# Mutating a minibinder against an oyster fatty acid-binding protein

The target, an adipocyte-like fatty acid-binding protein from oysters (Ostreidae): MYRALSGSQGRTGWGYKGLTDFGWTVLASIRVTMALEEIKNKFEGNWQCVEIENMDPFLEAMGVNVIKRKAAAVLKPNLIITVKDGKMEFVRKLPMKEVRNQFALDEEIEVSEDDHKYKAKVSYSDGKMMIELKAVDGKSKDNVVVREIEGENLIQTATCNGVIAKTIFKKS

The starting 63-residue minibinder: DDDVEDIEIYDVDYDEDEDVYKLASLVKFKDGDERYMIIKVRVEDNLNGDYVDLVIYGVEELQ

Modelled complex:
Amino acid sequence: MYRALSGSQGRTGWGYKGLTDFGWTVLASIRVTMALEEIKNKFEGNWQCVEIENMDPFLEAMGVNVIKRKAAAVLKPNLIITVKDGKMEFVRKLPMKEVRNQFALDEEIEVSEDDHKYKAKVSYSDGKMMIELKAVDGKSKDNVVVREIEGENLIQTATCNGVIAKTIFKKS
Amino acid sequence: DDDVEDIEIYDVDYDEDEDVYKLASLVKFKDGDERYMIIKVRVEDNLNGDYVDLVIYGVEELQ
């Protein structure tokens, strides 16, 4: 490739379009790799939930009944983030139970349980990890989760219909 | 259910045999009635925004 560009002065017949397409493909791959390295450096680890704000109104906006909302307030999972083999793994850890999910960056996947279906995608930009959950079952609610590091804390916000819940995690 | 206004959970236990959390609760109904109940919830293996999903498995009234 570089040898085909050896002459800055009037050489013809080089594969300019081929180099341009290859260059964009390589740049896109490098950007994803750099994003995953940054995510690993900043977010990887075990995170203990130390504060939750506005959870009940957020869950109400999500359509969660009062019994489940109050139960969720006392069942506060910790968060484990791992970056391995080009994927991110998020583990919500409770006593005796774990909820585990895996994502490739910018890849939309379908998550479905009996009555609930979502299309989920994780993106990363400007130090913020965004998780978009688009309901595709006609009854669940769209929501967006954003994670960012502030000092030694992981700040997680969830938004549904303009209602925002905030969770503060400390690295354990 | 639809008749419940609020609950106050005062103890949490995990039942390994049933794979449920048992929530010792004071349940406040919309008509003003209040009852002590054990509410059994199971955690679903699903990502749902900021929180794990919960399914109500059963309830037992305390005497």

In the starting model, the binder's strands lay against a helical stretch of the target, including Ile67, Lys70, Ala71 and Val74, and against its Leu94 to Lys97 turn. The binder loop spanning positions 44 to 53 reached toward the target's Arg92, Phe103 and Glu113.

All structures and binding effects here are model predictions, not experimental findings. Each round mutated the best binder so far, called the reference, and was compared with it.

## Round 1: V43Y, L47V, G49T

Binder Val43 packed on the target's Leu94 and Lys97, Leu47 touched its Asn101 and Phe103, and Gly49's backbone hydrogen-bonded to its Arg92.

Think of this trio as a predicted downgrade to binding; it was dropped. Tyr43 added the target's Arg92 and Val99, and Val47 reached its Val111 and Leu133. Thr49 touched Arg92 without the hydrogen bond, perhaps because a branched residue constrained the loop.

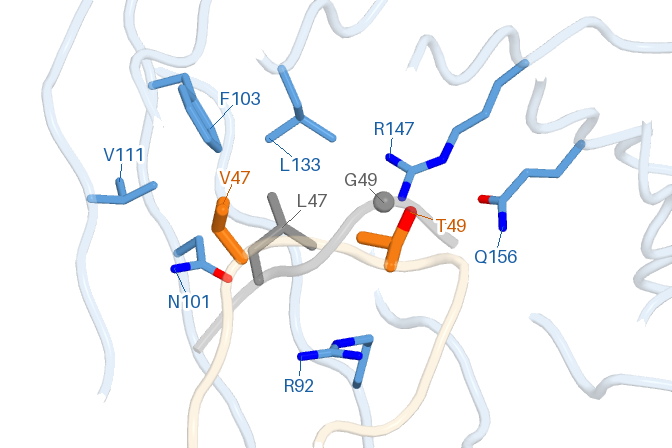
L47V and G49T near target Arg92, Phe103 and Val111, with old side chains gray, new ones orange and target residues blue. Each close-up shows one of several predicted models, with close polar atoms joined by dashes; only those that persist from model to model count as bonds in the text.

## Round 2: E16S, D19N, L23V

Binder Glu16 grazed the target's Met96, Asp19 formed a salt bridge with its Lys97, and Leu23 rested on its Ala71.

Should these mutations be made, recognition of the target is predicted to deteriorate sharply. No reliable pose emerged, and the reference stayed. Neutral asparagine cannot form a salt bridge and valine has less reach than leucine, so either could have contributed.

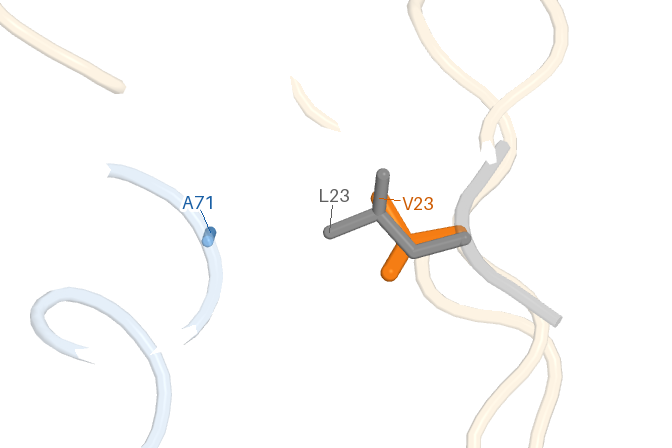
L23V beside target Ala71, with the variant overlaid on the earlier pose.

## Round 3: Y21D, V55N

Binder Tyr21, on the second strand, packed on the target's Leu75 and Lys97 and hydrogen-bonded to its Pro95 backbone. Val55 only brushed the target's Lys68.

In this variant, the modelled interaction was greatly weakened, and the pair was discarded. The binder could not be placed confidently. Tyr21 seems the likelier cause, since a short, charged aspartate replaces neither the ring's packing nor its reach.

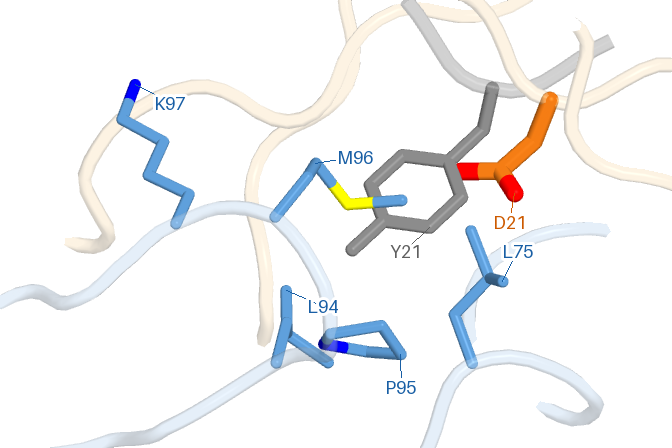
Y21D near target Leu75, Pro95 and Lys97.

## Round 4: D6L, E16Y

Binder Asp6, on the first strand, formed a salt bridge with the target's Lys70, while Glu16 hardly met its Met96.

Think of this pair as a computed step down in binding; it was not kept. Tyr16 packed on Met96, but Leu6 found no steady partner, and binder Val4 lost the target's Val66 and Ile67. Losing the charge pair may have loosened that end of the binder.

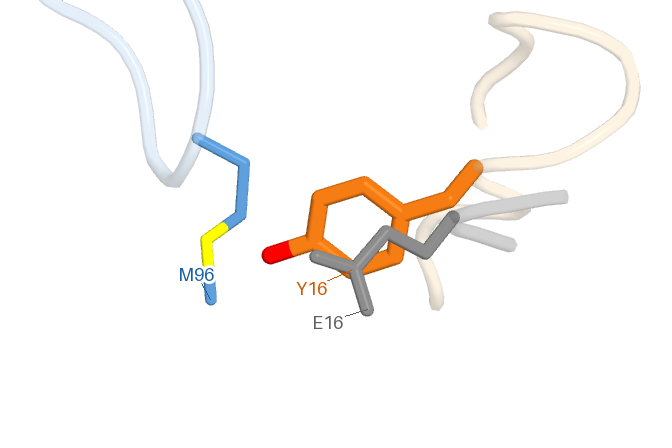
E16Y beside target Met96.

## Round 5: Y14K, E16S, V55R

Binder Tyr14 lay against the target's Met96 and Lys97. Glu16 and Val55 made only glancing contact with its Met96 and Lys68, respectively.

With these mutations, recognition would be expected to fall steeply, so the reference stood. There was no dependable pose. Plausibly, removing a ring and adding positive charges beside the target's lysines cost packing and introduced repulsion.

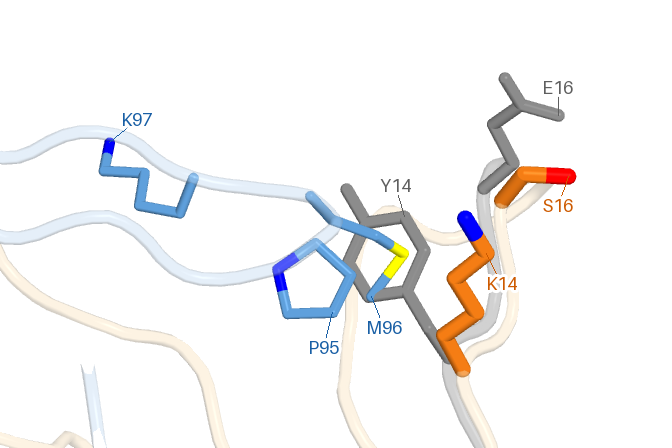
Y14K and E16S near target Pro95, Met96 and Lys97.

## Round 6: D6E, Y21I, V43L

Binder Asp6 paired with the target's Lys70, Tyr21 engaged its Leu75, Pro95 and Lys97, and Val43 packed on its Leu94 and Lys97.

In this variant, the predicted interaction was much weaker, with no trustworthy pose, and it was set aside. D6E preserved charge and V43L preserved nonpolar character, so suspicion falls on Y21I, which removed both the ring and its hydrogen-bonding hydroxyl.

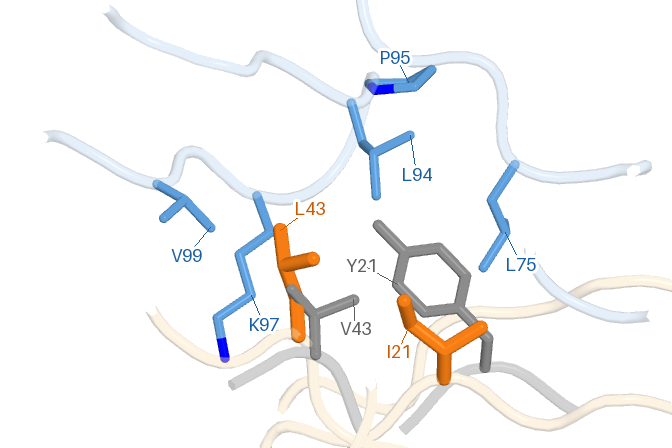
Y21I and V43L near target Leu75, Leu94, Pro95 and Lys97.

## Round 7: V12T, N46D, Y51M

Binder Val12 touched the target's Val74, Asn46 its Glu113, and Tyr51 its Phe58 and Leu59.

Think of these as a predicted loss for binding; none was retained. Thr12 only skimmed Val74, Asp46 made faint contacts that included the like-charged Glu113, and Met51 kept Leu59 but lost Phe58. Thinner nonpolar packing probably contributed.

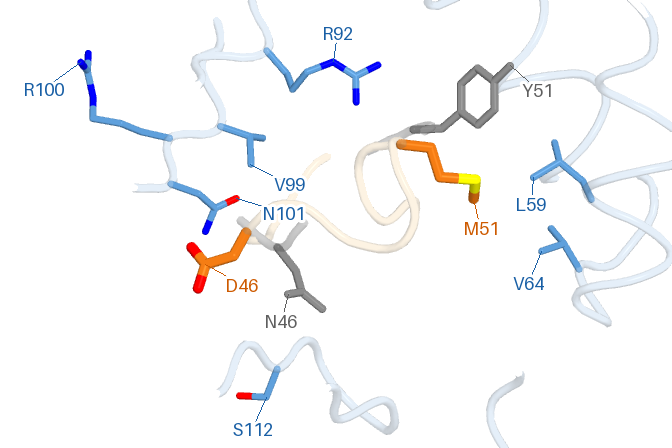
Y51M and N46D with target Leu59, Val99 and Asn101.

## Round 8: I9V, Y14K, D45Q

Binder Ile9 packed on the target's Lys70, Ala71 and Val74, and Tyr14 on its Met96 and Lys97. Asp45 lightly touched its Val99, Arg100 and Glu113.

Should this set be introduced, modelled recognition would deteriorate severely. It gave no convincing pose and was dropped. Y14K also appeared in round 5, suggesting that lysine is a poor neighbor for the target's Lys97, though it was never tested alone.

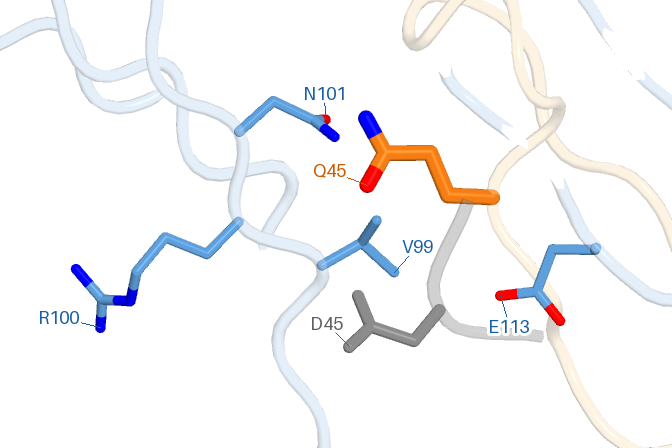
D45Q near target Val99, Arg100 and Glu113, with the variant overlaid on the earlier pose.

## Round 9: Y14F, G49M

Binder Tyr14 rested on the target's Met96 and Lys97, while Gly49 offered only a backbone hydrogen bond to its Arg92.

In this variant, the predicted interaction was strengthened, and it became the reference. Phe14 kept the same partners, so the hydroxyl looked dispensable. Met49 retained the hydrogen bond and reached the target's Phe90, Asn101, Phe103, Ile131 and Val145. Filling that largely nonpolar pocket with a flexible side chain probably drove the gain.

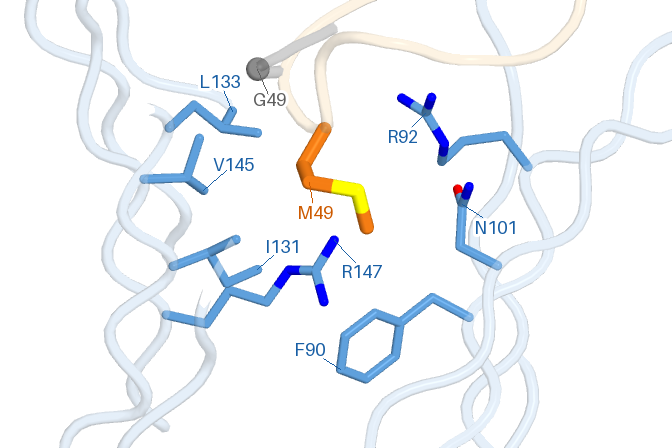
G49M among target Phe90, Arg92, Ile131 and Val145.

## Round 10: E44D, L47S, N48I

Binder Glu44 sat near the target's acidic Glu113 and Asp114. Leu47 now lay along its Val111 to Glu113, His116 and Tyr118, and Asn48 hydrogen-bonded to its Arg92 and Asn143.

Think of this trio as a predicted upgrade to binding; it became the reference. Asp44 remained near like charges but hydrogen-bonded to Asp114's backbone, and Ser47's backbone bonded to the target's Arg92 and Asn101. Ile48 packed on the target's Asn101, Phe103, Val111 and Leu133, while binder Met49 gave up part of that pocket for target Tyr118. The loop seems to have rearranged to match polar and nonpolar partners better.

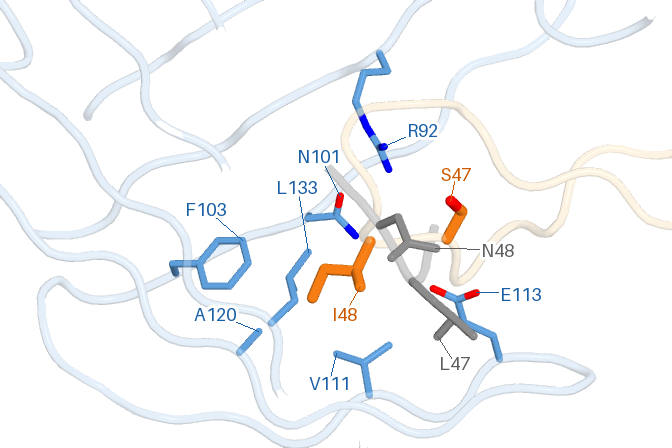
N48I and L47S near target Arg92, Asn101, Phe103 and Val111.

## Round 11: E16I, Y21E, I48L

Binder Glu16 touched the target's Met96, and Tyr21 engaged its Leu75, Leu94, Pro95 and Lys97. Ile48 filled the pocket around its Phe103 and bonded to Glu113 through the backbone.

Should these changes be made, recognition is expected to worsen drastically; they were discarded. Ile16 had no stable contact, Leu48 kept the packing but not the bond, and Glu21 held only Leu75. As in rounds 3 and 6, losing binder Tyr21 was the likeliest problem.

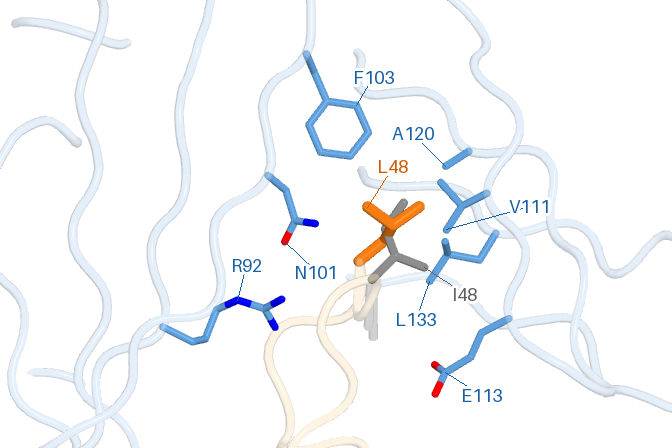
I48L among target Phe103, Val111, Glu113 and Leu133.

## Round 12: V41I, V52Q, D53G

Binder Val41 grazed the target's Leu75, Val52 packed on its Pro77 and Leu94, and Asp53 sat near its like-charged Glu113.

In this variant, the computed interaction grew stronger, making it the reference. Ile41 remained peripheral, Gln52 moved onto the target's Tyr118, and binder Val43 gained contact with target Leu94 and a backbone hydrogen bond to target Lys97. Gly53 removed a negative charge near Glu113, which may have eased repulsion and let the loop settle.

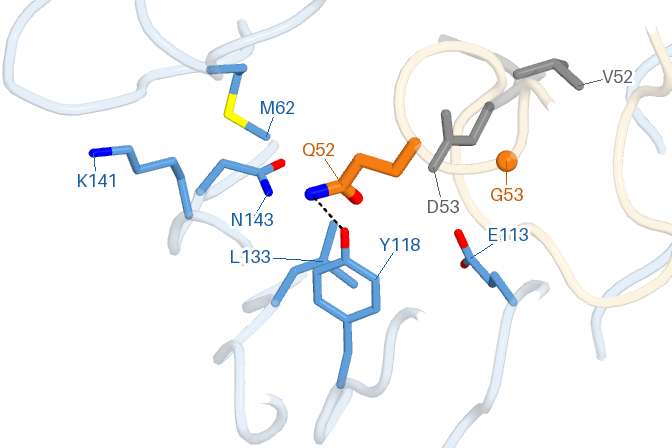
V52Q and D53G near target Glu113 and Tyr118, with the old binder overlaid on the new pose.

## Round 13: I7L, M49G, D50P

Binder Ile7 packed on the target's Ile67 and Lys70, and Met49 by now on just its Val145. Asp50 touched its Pro77 and formed a salt bridge with its Arg92.

Think of this set as neutral for predicted binding; the reference stayed. Leu7 added the target's Val66, Gly49 bonded to Arg92 through its backbone, and Pro50 took over Val145. With binder Ile48 in the pocket, Met49 and the salt bridge appeared replaceable.

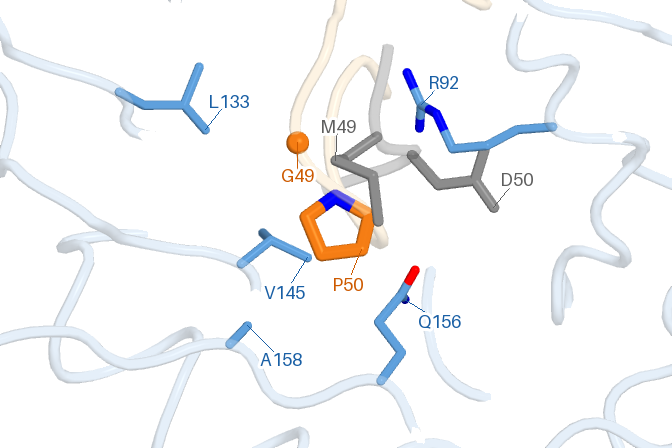
D50P and M49G near target Arg92 and Val145, with the old binder overlaid on the new pose.

## Round 14: D44E, S47L, Q52V

Binder Asp44 hydrogen-bonded to the target's Asp114 backbone, Ser47 bonded to its Arg92 and Asn101, and Gln52 lay on its Tyr118. All three reverted to their starting identities.

With these reversions, recognition is predicted to decline, so they were dropped. Glu44 lost its bond, Leu47 kept only a backbone bond to Arg92, and Val52 had no lasting contact. The polar network seems to need particular side-chain lengths and hydrogen-bonding groups.

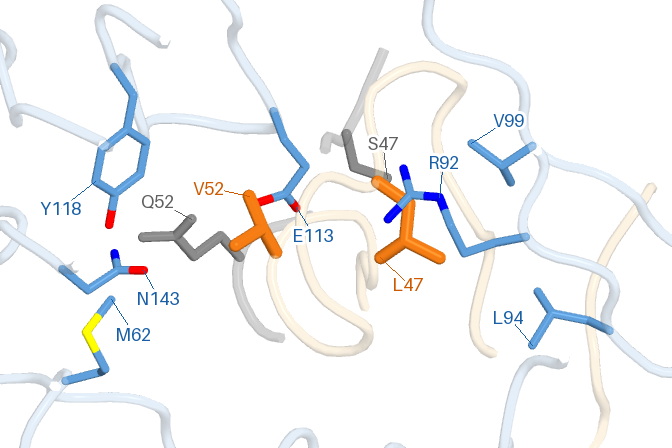
S47L and Q52V near target Arg92, Glu113 and Tyr118.

## Round 15: D2Q, E5N, I48F

Binder Asp2 had no steady partner, Glu5 brushed the target's Val66, and Ile48 packed on its Phe103, Val111 and Leu133.

In this variant, the modelled interaction was preserved, and the reference remained. Gln2 and Asn5 stayed peripheral. Phe48 reached further, to target residues including Phe90, Ile109 and Val122, but lost the backbone bond to target Glu113. The pocket evidently had room for a ring, though extra packing brought no net gain.

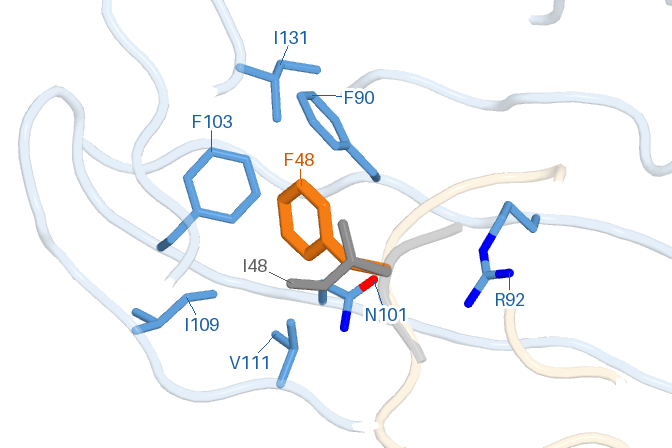
I48F among target Phe90, Phe103, Ile109 and Val111.

## Round 16: D44V, G53K

Binder Asp44 packed on the target's Glu113 and bonded to its Asp114 backbone. Gly53 scarcely touched Glu113.

Think of this pair as a large predicted downgrade; it was not kept. Val44 only grazed the target's Val99, Lys53 made no salt bridge with Glu113, and binder Ser47 lost a hydrogen bond to target Arg92. Losing both Asp44's anchor and glycine's flexibility may have unsettled the loop.

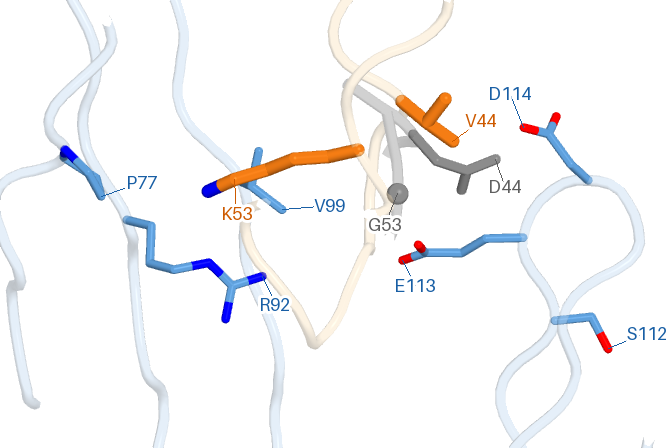
D44V and G53K near target Val99, Glu113 and Asp114.

## Round 17: D2N, I9W, D44L

Binder Asp2 had no regular contact, Ile9 rested on the target's Lys70 and Val74, and Asp44 bonded to its Asp114 backbone.

Should these mutations be made, predicted recognition would deteriorate, so the reference held. Asn2 stayed free, while Trp9 added the target's Ala71 and a hydrogen bond to Lys70's backbone. Leu44 packed on the target's Glu113 and His116 but could not replace the Asp114 bond, a loss that may have outweighed those gains.

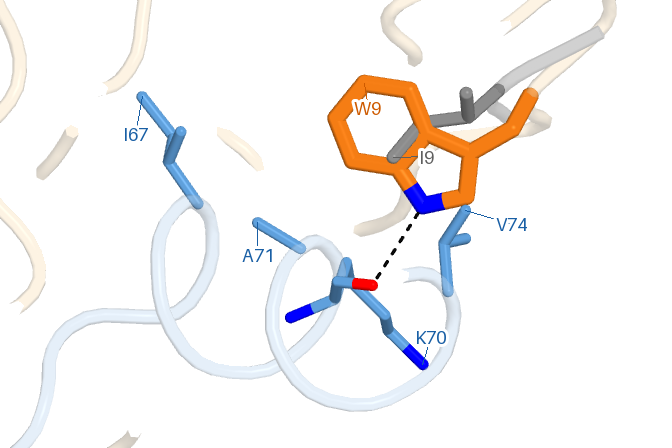
I9W against target Lys70, Ala71 and Val74.

## Round 18: D50E, Y51H

Binder Asp50 paired with the target's Arg92 and touched its Pro77. Tyr51 packed on its Phe58, Leu59 and Met62 and hydrogen-bonded to its Asn143.

In this variant, the computed interaction was weakened, and it was dropped. Glu50 lost the salt bridge, while His51 kept only Phe58 and Leu59. Since round 13 tolerated losing that bridge, the smaller ring at 51 is the likelier cause.

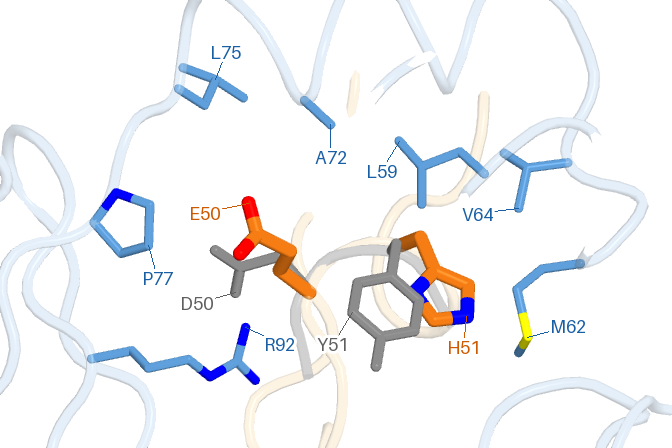
Y51H and D50E near target Leu59, Met62, Pro77 and Arg92.

## The best design and what the target wants

The best design came from round 12: DDDVEDIEIYDVDFDEDEDVYKLASLVKFKDGDERYMIIKIRVDDNSIMDYQGLVIYGVEELQ

It carried Y14F, V41I, E44D, L47S, N48I, G49M, V52Q and D53G. Its predicted binding was far better than the starting design's, with a confidently modelled interface.

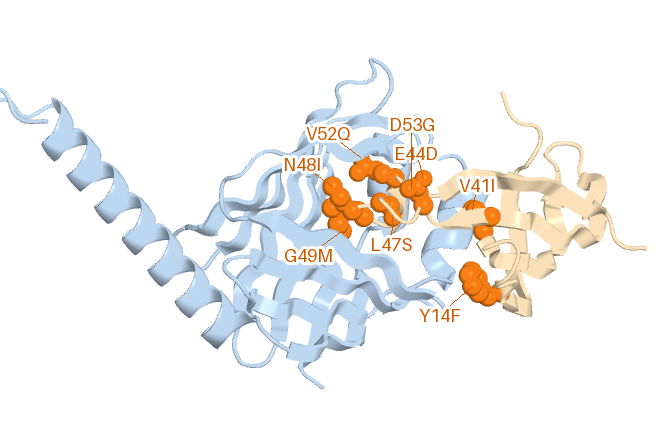
The final complex, with the target pale blue, the binder pale orange and side chains that differ from the start as orange spheres.

Mutations always came in groups, so single-position lessons are inferences. On the binder's strands, the predictions favor Tyr21 against the target's Leu75 and Pro95, and an aromatic ring at 14 against its Met96 and Lys97. They also favor keeping nonpolar side chains along the target's helix, with binder Asp6 and Asp19 facing its Lys70 and Lys97.

In the binder's loop, they favor isoleucine or phenylalanine at 48 for the pocket around the target's Phe103, Val111 and Leu133, and Tyr51 against its Phe58, Leu59 and Met62. Around these belong Asp44 for the target's Asp114 backbone, Ser47 for its Arg92 and Asn101, Gln52 on its Tyr118, and a flexible Gly53. Binder positions 49 and 50 looked more forgiving once the pocket was filled.

The predictions disfavor replacing binder Tyr21 or Tyr51, putting lysine at 14, and trading the short polar residues at 44 and 47 for nonpolar ones. Extra contacts alone did not reliably improve predicted binding.